Scientist: The target is the TubC N-terminal docking domain-containing protein from Phycisphaerae.
Target sequence: MNAVTPDTVEGLLAELDALCIQLHADGDRLCFRPHEAVTADLAARLKTHKAKLLVEVAKRAALDRRMAEQLAQLVPYLTPDGRTVWIHPGHRGWLERHGLL
Starting binder, a nanobody: QVQLQESGGGLVQAGGSLRLSCAASGRTSGISIMGWFRQAPGKEREFVAAVVTSDGSTYNADSVKGRFTISRDNAKNTVSLQMNSLKPEDTAVYYCAAIAWLWSSPNPNLYWGQGTQVTVSS
The structures and binding effects discussed here are all computed, and nothing has been measured. First step: say whether R27Y, in the binder's first CDR loop, raises binding.

Colleague: It doesn't; predicted binding is flat, so the start remains the reference. Arg27's side chain hydrogen-bonds to the backbone of the target's Asp17 and rests against its Cys20. Tyr27 is modelled doing both. Probably the hydroxyl stands in for the arginine's polar end, and the lost positive charge matters little here.

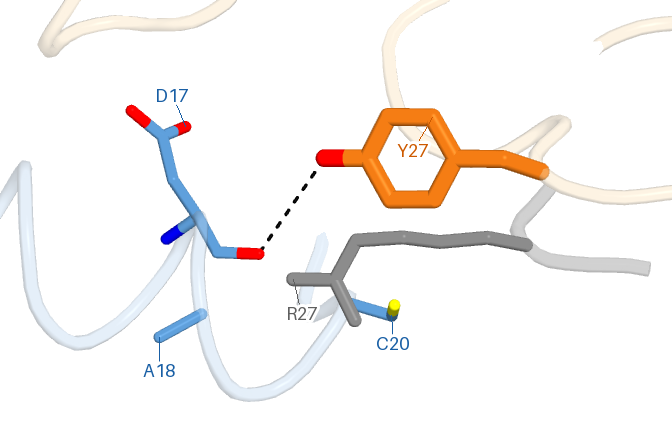
Close-up of R27Y, with the old side chain in gray, the new one in orange and the target's Asp17, Ala18 and Cys20 in blue. These views use one predicted model apiece and draw its polar contacts as dashes; the text follows the consensus of the predictions, so the two can differ.

Scientist: Next, S104Y, in the binder's third CDR loop. Can it be regarded as beneficial for engagement of the target?

Colleague: No, it is predicted to be inconsequential, and Ser104 stays. Ser104 hydrogen-bonds to the target's Asp17 twice over, through its backbone and through its side chain. Tyr104 keeps the backbone bond, loses the side-chain one and gains contact with the target's Ala14. The new packing may roughly offset the lost bond.

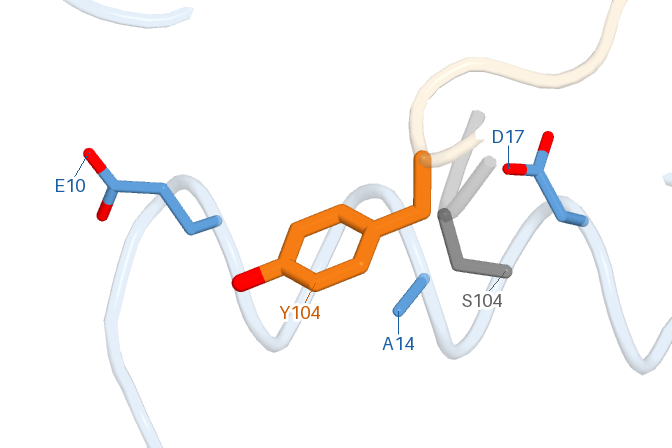
Close-up of S104Y, with the target's Glu10, Ala14 and Asp17.

Scientist: Rate S29Q, in the first CDR loop, as positive, negative or null for affinity.

Colleague: Null, most likely, going by the prediction, so the reference keeps Ser29. That serine sits against the target's Cys20, and its backbone hydrogen-bonds to Gln22. Gln29 gives up both and lies against Gln22 instead. One modest set of contacts seems to have replaced another.

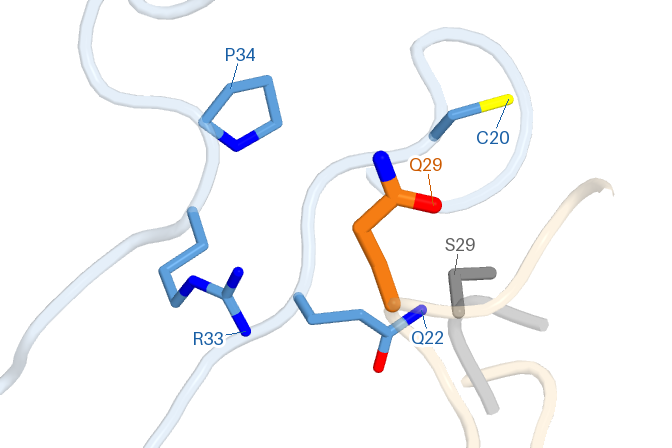
Close-up of S29Q, with the target's Cys20, Gln22, Arg33 and Pro34.

Scientist: Does S104A, in the third CDR loop, reduce the binder's affinity for the target?

Colleague: No, predicted affinity seems steady, and the mutation isn't carried forward. Alanine has no hydroxyl, so the side-chain hydrogen bond to the target's Asp17 goes, while the backbone one stays. Ser29's backbone bond to Gln22 also disappears from the model. The side-chain bond at 104 is probably worth little by itself.

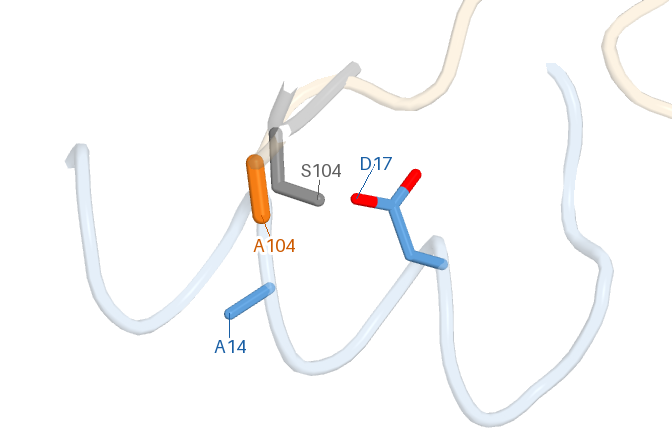
Close-up of S104A, with the target's Ala14 and Asp17.

Scientist: One position along in the same loop, is binding to the target enhanced by the S105A variant?

Colleague: Yes, it is predicted to be enhanced, by a plain margin, and S105A joins the reference. The contacts don't show why. Both Ser105 and Ala105 only graze the target's Arg60, and elsewhere the model loses contacts: Ser29's backbone bond to Gln22, and the packing of the binder's Trp103 against Asp17. I'd leave the cause open.

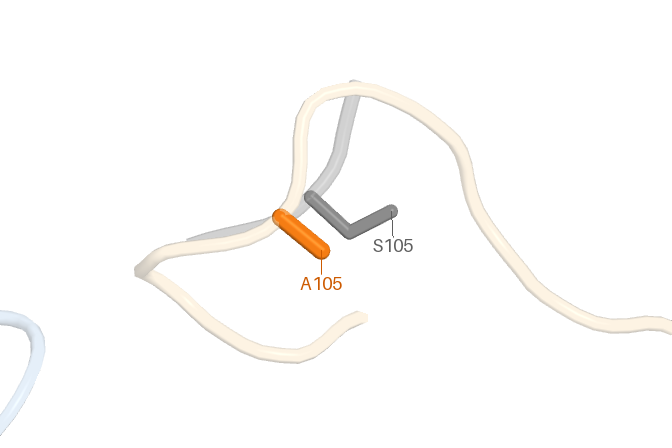
Close-up of S105A, where no target residue is close enough to be drawn.

Scientist: With Ala105 in place, evaluate how W101R, also in the third CDR loop, affects this binder compared with the reference.

Colleague: It probably matches the reference, by the prediction, so Trp101 stays. The tryptophan covers the target's Arg60, Leu63 and Met67 and hydrogen-bonds to Asp64. Arg101 drops Leu63 and Met67, and it lies near Arg60, which has the same charge. But it also forms a salt bridge with Asp64, and that attraction may make up for the rest.

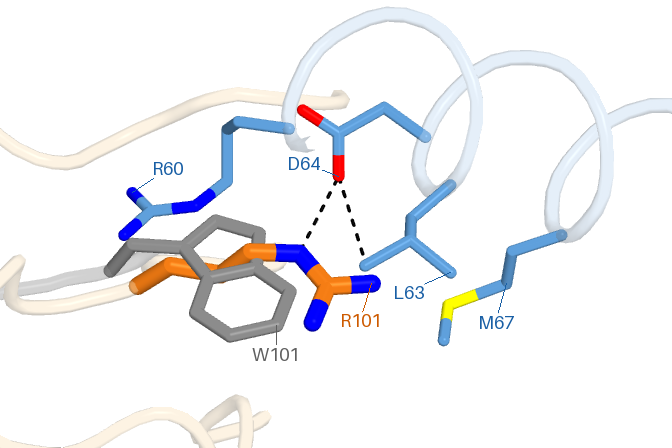
Close-up of W101R, with the target's Arg60, Leu63, Asp64 and Met67.

Scientist: Now S54E, in the second CDR loop. Say whether it raises binding.

Colleague: It doesn't; it is predicted to lower it, so Ser54 is kept. Ser54 is only marginally in touch with the target's Ala61 and Arg65. You might hope that a glutamate would pair with Arg65, but no such salt bridge appears, and Glu54 merely comes near His24. The contacts don't account for the loss, since two small ones are even gained elsewhere.

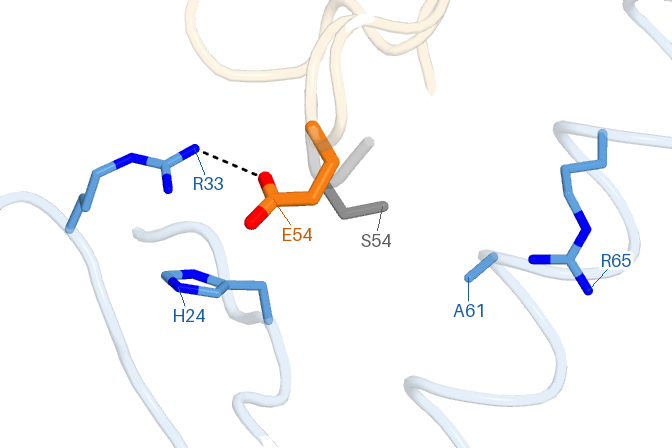
Close-up of S54E, with the target's His24, Arg33, Ala61 and Arg65.

Scientist: Can S104V, in the third CDR loop, be regarded as beneficial for engagement of the target?

Colleague: No, the prediction calls it inconsequential, and the reference doesn't change. In this reference Ser104 touches the target's Ala14 and bonds to Asp17 through both backbone and side chain. Val104 loses only the side-chain bond. Tyrosine, alanine and valine all keep the backbone bond and all come out level, which suggests that the side chain here has a minor role.

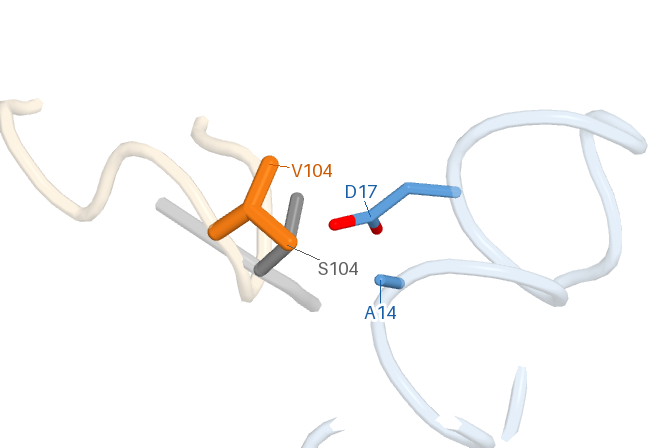
Close-up of S104V, with the target's Ala14 and Asp17.

Scientist: Rate I33V, in the first CDR loop, as positive, negative or null for affinity.

Colleague: Null, most likely, as predicted, and Ile33 stays. Ile33 lies against the target's Asp64 and Met67; Val33 keeps Asp64 and swaps Met67 for Ala68. Several contacts elsewhere are traded too, including Trp101's hydrogen bond to Asp64 for a backbone bond to Arg60. Valine is a little smaller but just as greasy, which probably explains the tie.

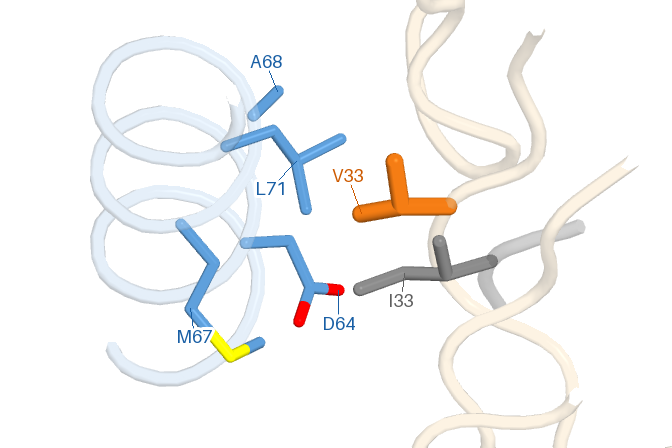
Close-up of I33V, with the target's Asp64, Met67, Ala68 and Leu71.

Scientist: Does W103Q, in the third CDR loop, reduce the binder's affinity for the target?

Colleague: Yes, predicted affinity seems to decrease, so the tryptophan stays. Trp103 packs against the target's Leu13, Leu23, Val57 and Arg60, with a backbone hydrogen bond to Asp17. Gln103 keeps that bond and adds side-chain bonds to Asp17, Gln22 and the backbones of Ile21 and Leu23. It holds on to Leu13 but loses Leu23, Val57 and Arg60 as packing partners. Those extra polar bonds apparently don't repay the lost aromatic surface.

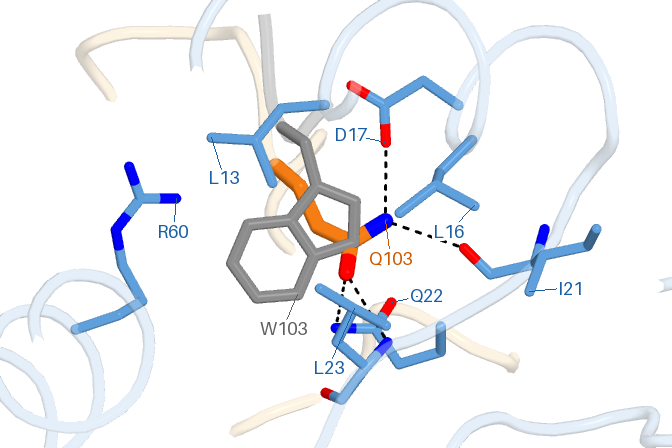
Close-up of W103Q, with the target's Leu13, Leu16, Asp17, Ile21, Gln22, Leu23 and Arg60.

Scientist: Is binding to the target enhanced by the S29Y variant, in the first CDR loop?

Colleague: Yes, plainly enhanced in the prediction, and S29Y joins S105A in the reference. Ser29 had only slight contact with the target's Cys20 and Gln22. Tyr29 packs against Asp17, Cys20, Ile21 and Gln22, and its side chain hydrogen-bonds to Asp17 and to the backbone of Ile21. The binder's Arg27 loses its contacts with Asp17 and Cys20, and Trp101 its bond to Asp64. A large aromatic ring with a hydroxyl probably more than covers those losses.

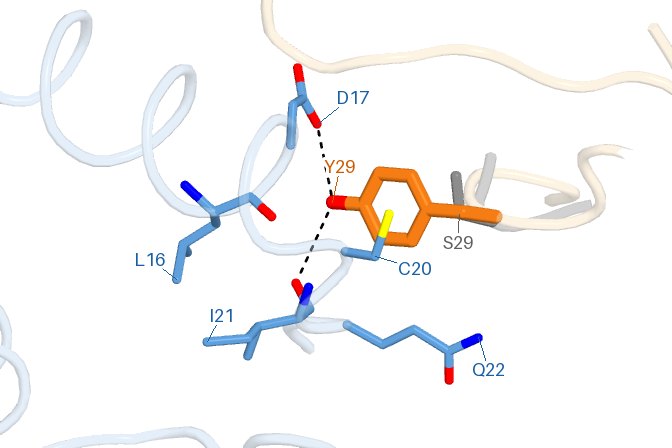
Close-up of S29Y, the old binder laid onto the new pose, with the target's Leu16, Asp17, Cys20, Ile21 and Gln22.

Scientist: From that reference, evaluate how V52T, in the second CDR loop, affects the binder.

Colleague: It probably matches the reference, on the computed ranking, and Val52 stays. Val52 sits against the target's Asp64 and Arg65. Thr52 keeps Arg65 and lets go of Asp64, while the neighboring Ser54 picks up Ala61. The two side chains are close in size, so a small effect is unsurprising.

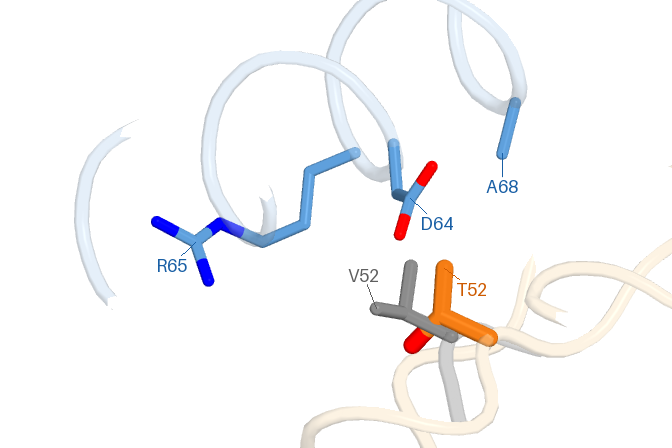
Close-up of V52T, with the target's Asp64, Arg65 and Ala68.

Scientist: Say whether W101G, in the third CDR loop, raises binding.

Colleague: It doesn't; it is predicted to lower it by a large margin, and Trp101 stays. The tryptophan packs against the target's Arg60, Leu63 and Met67, and its backbone hydrogen-bonds to Arg60. Gly101 has no lasting contact with the target, and the whole pose shifts. Tyr29 loses its bond to Ile21's backbone, and Leu102 its packing on Asp17. With no side chain, glycine probably leaves nothing to hold this spot, whereas arginine at least had its salt bridge.

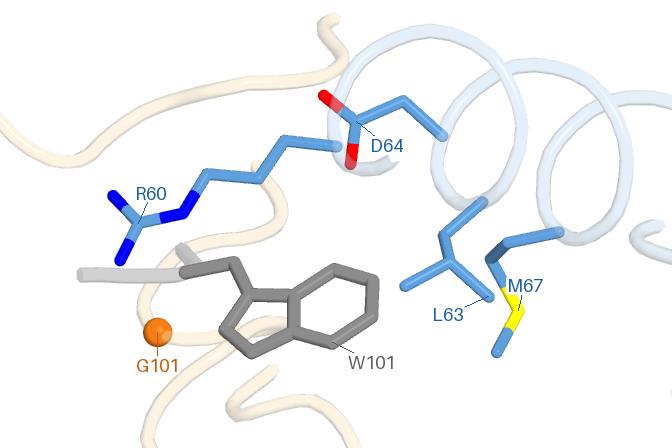
Close-up of W101G, with the target's Arg60, Leu63, Asp64 and Met67.

Scientist: Can L102F, the next residue in that loop, be regarded as beneficial for engagement of the target?

Colleague: No, it is predicted to be strongly detrimental, so Leu102 is retained. The leucine packs against the target's Asp17; Phe102 makes only faint contact with Asp17 and Arg60. Tyr29's side-chain bond also moves from Ile21's backbone to Asp17's. The bulkier ring may fit poorly here, but these changes look small beside so large a predicted drop.

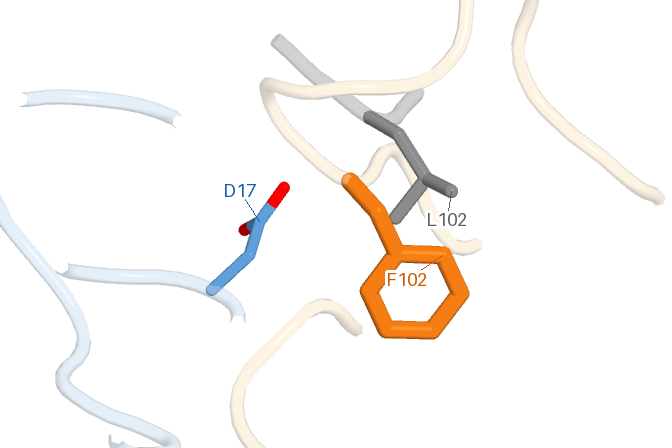
Close-up of L102F, with the target's Asp17.

Scientist: Rate L110I, near the end of the third CDR loop, as positive, negative or null for affinity.

Colleague: Null, most likely, according to the prediction, and the mutation is left out. Leu110 is at the margin of the interface, with a faint contact to the target's Trp86, and Ile110 has no steady contact at all. Since so little was there to lose, a flat result makes sense.

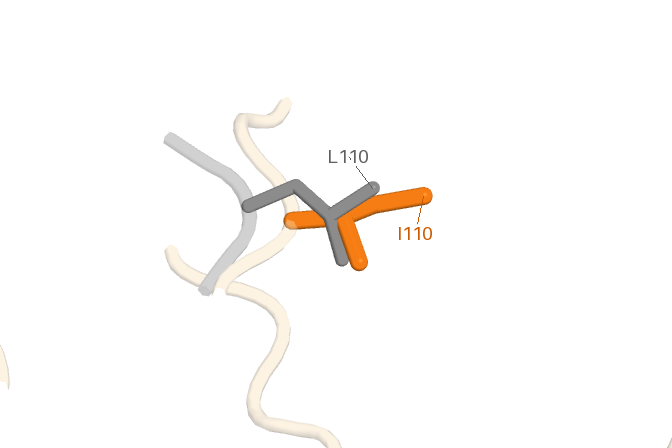
Close-up of L110I, the old binder laid onto the new pose, where no target residue is close enough to be drawn.

Scientist: Does I33R, in the first CDR loop, reduce the binder's affinity for the target?

Colleague: Yes, predicted affinity seems to decrease, and by a lot, so Ile33 stays. Ile33 packs against the target's Asp64, Met67 and Ala68. Arg33 gains a salt bridge with Asp64 but loses Met67, and the pose shifts. Tyr29 then loses its hold on Ile21, and the binder's Phe47 its contact with Leu71. A long, charged side chain probably suits this partly greasy spot badly, even with an acid to pair with.

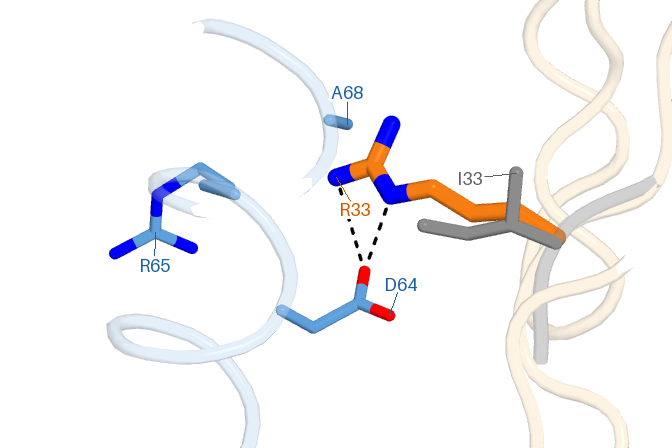
Close-up of I33R, the old binder laid onto the new pose, with the target's Asp64, Arg65 and Ala68.

Scientist: Which design is best overall, then?

Colleague: The one carrying S105A and S29Y. It is predicted to bind far better than the start, though the model is only moderately confident of its interface.
Final binder sequence: QVQLQESGGGLVQAGGSLRLSCAASGRTYGISIMGWFRQAPGKEREFVAAVVTSDGSTYNADSVKGRFTISRDNAKNTVSLQMNSLKPEDTAVYYCAAIAWLWSAPNPNLYWGQGTQVTVSS

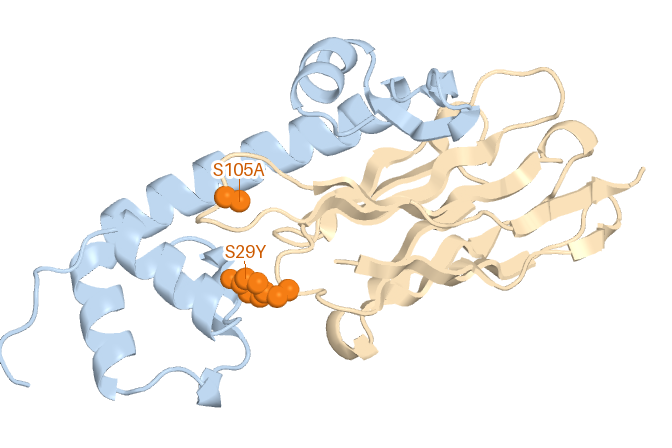
The whole final complex, with the target in pale blue, the binder in pale orange and the side chains that differ from the start as orange spheres.

Scientist: So what does this target want from a binder?

Colleague: The predictions favor large, mostly greasy or aromatic side chains along the target's helices, with a few polar bonds around Asp17. At 103, keep tryptophan against Leu13, Val57 and Arg60; glutamine's hydrogen bonds didn't replace it. At 101, fill the space beside Arg60, Leu63 and Met67. Tryptophan does, arginine draws level with its salt bridge to Asp64, and glycine fails badly.

At 33, use a medium-sized greasy residue: isoleucine and valine tie, while arginine does much worse. At 102, keep leucine, as phenylalanine costs a lot. At 29, tyrosine is favored for its reach over Asp17, Cys20, Ile21 and Gln22. Glutamine brought nothing there, though it was tried before S105A was in place.

Positions 27, 52, 104 and 110 tolerate the swaps tried. At 104, the backbone bond to Asp17 survives every one. S105A helps for reasons the contacts don't reveal, so I wouldn't build a rule on it. And avoid glutamate at 54: being near Arg65 didn't produce a salt bridge.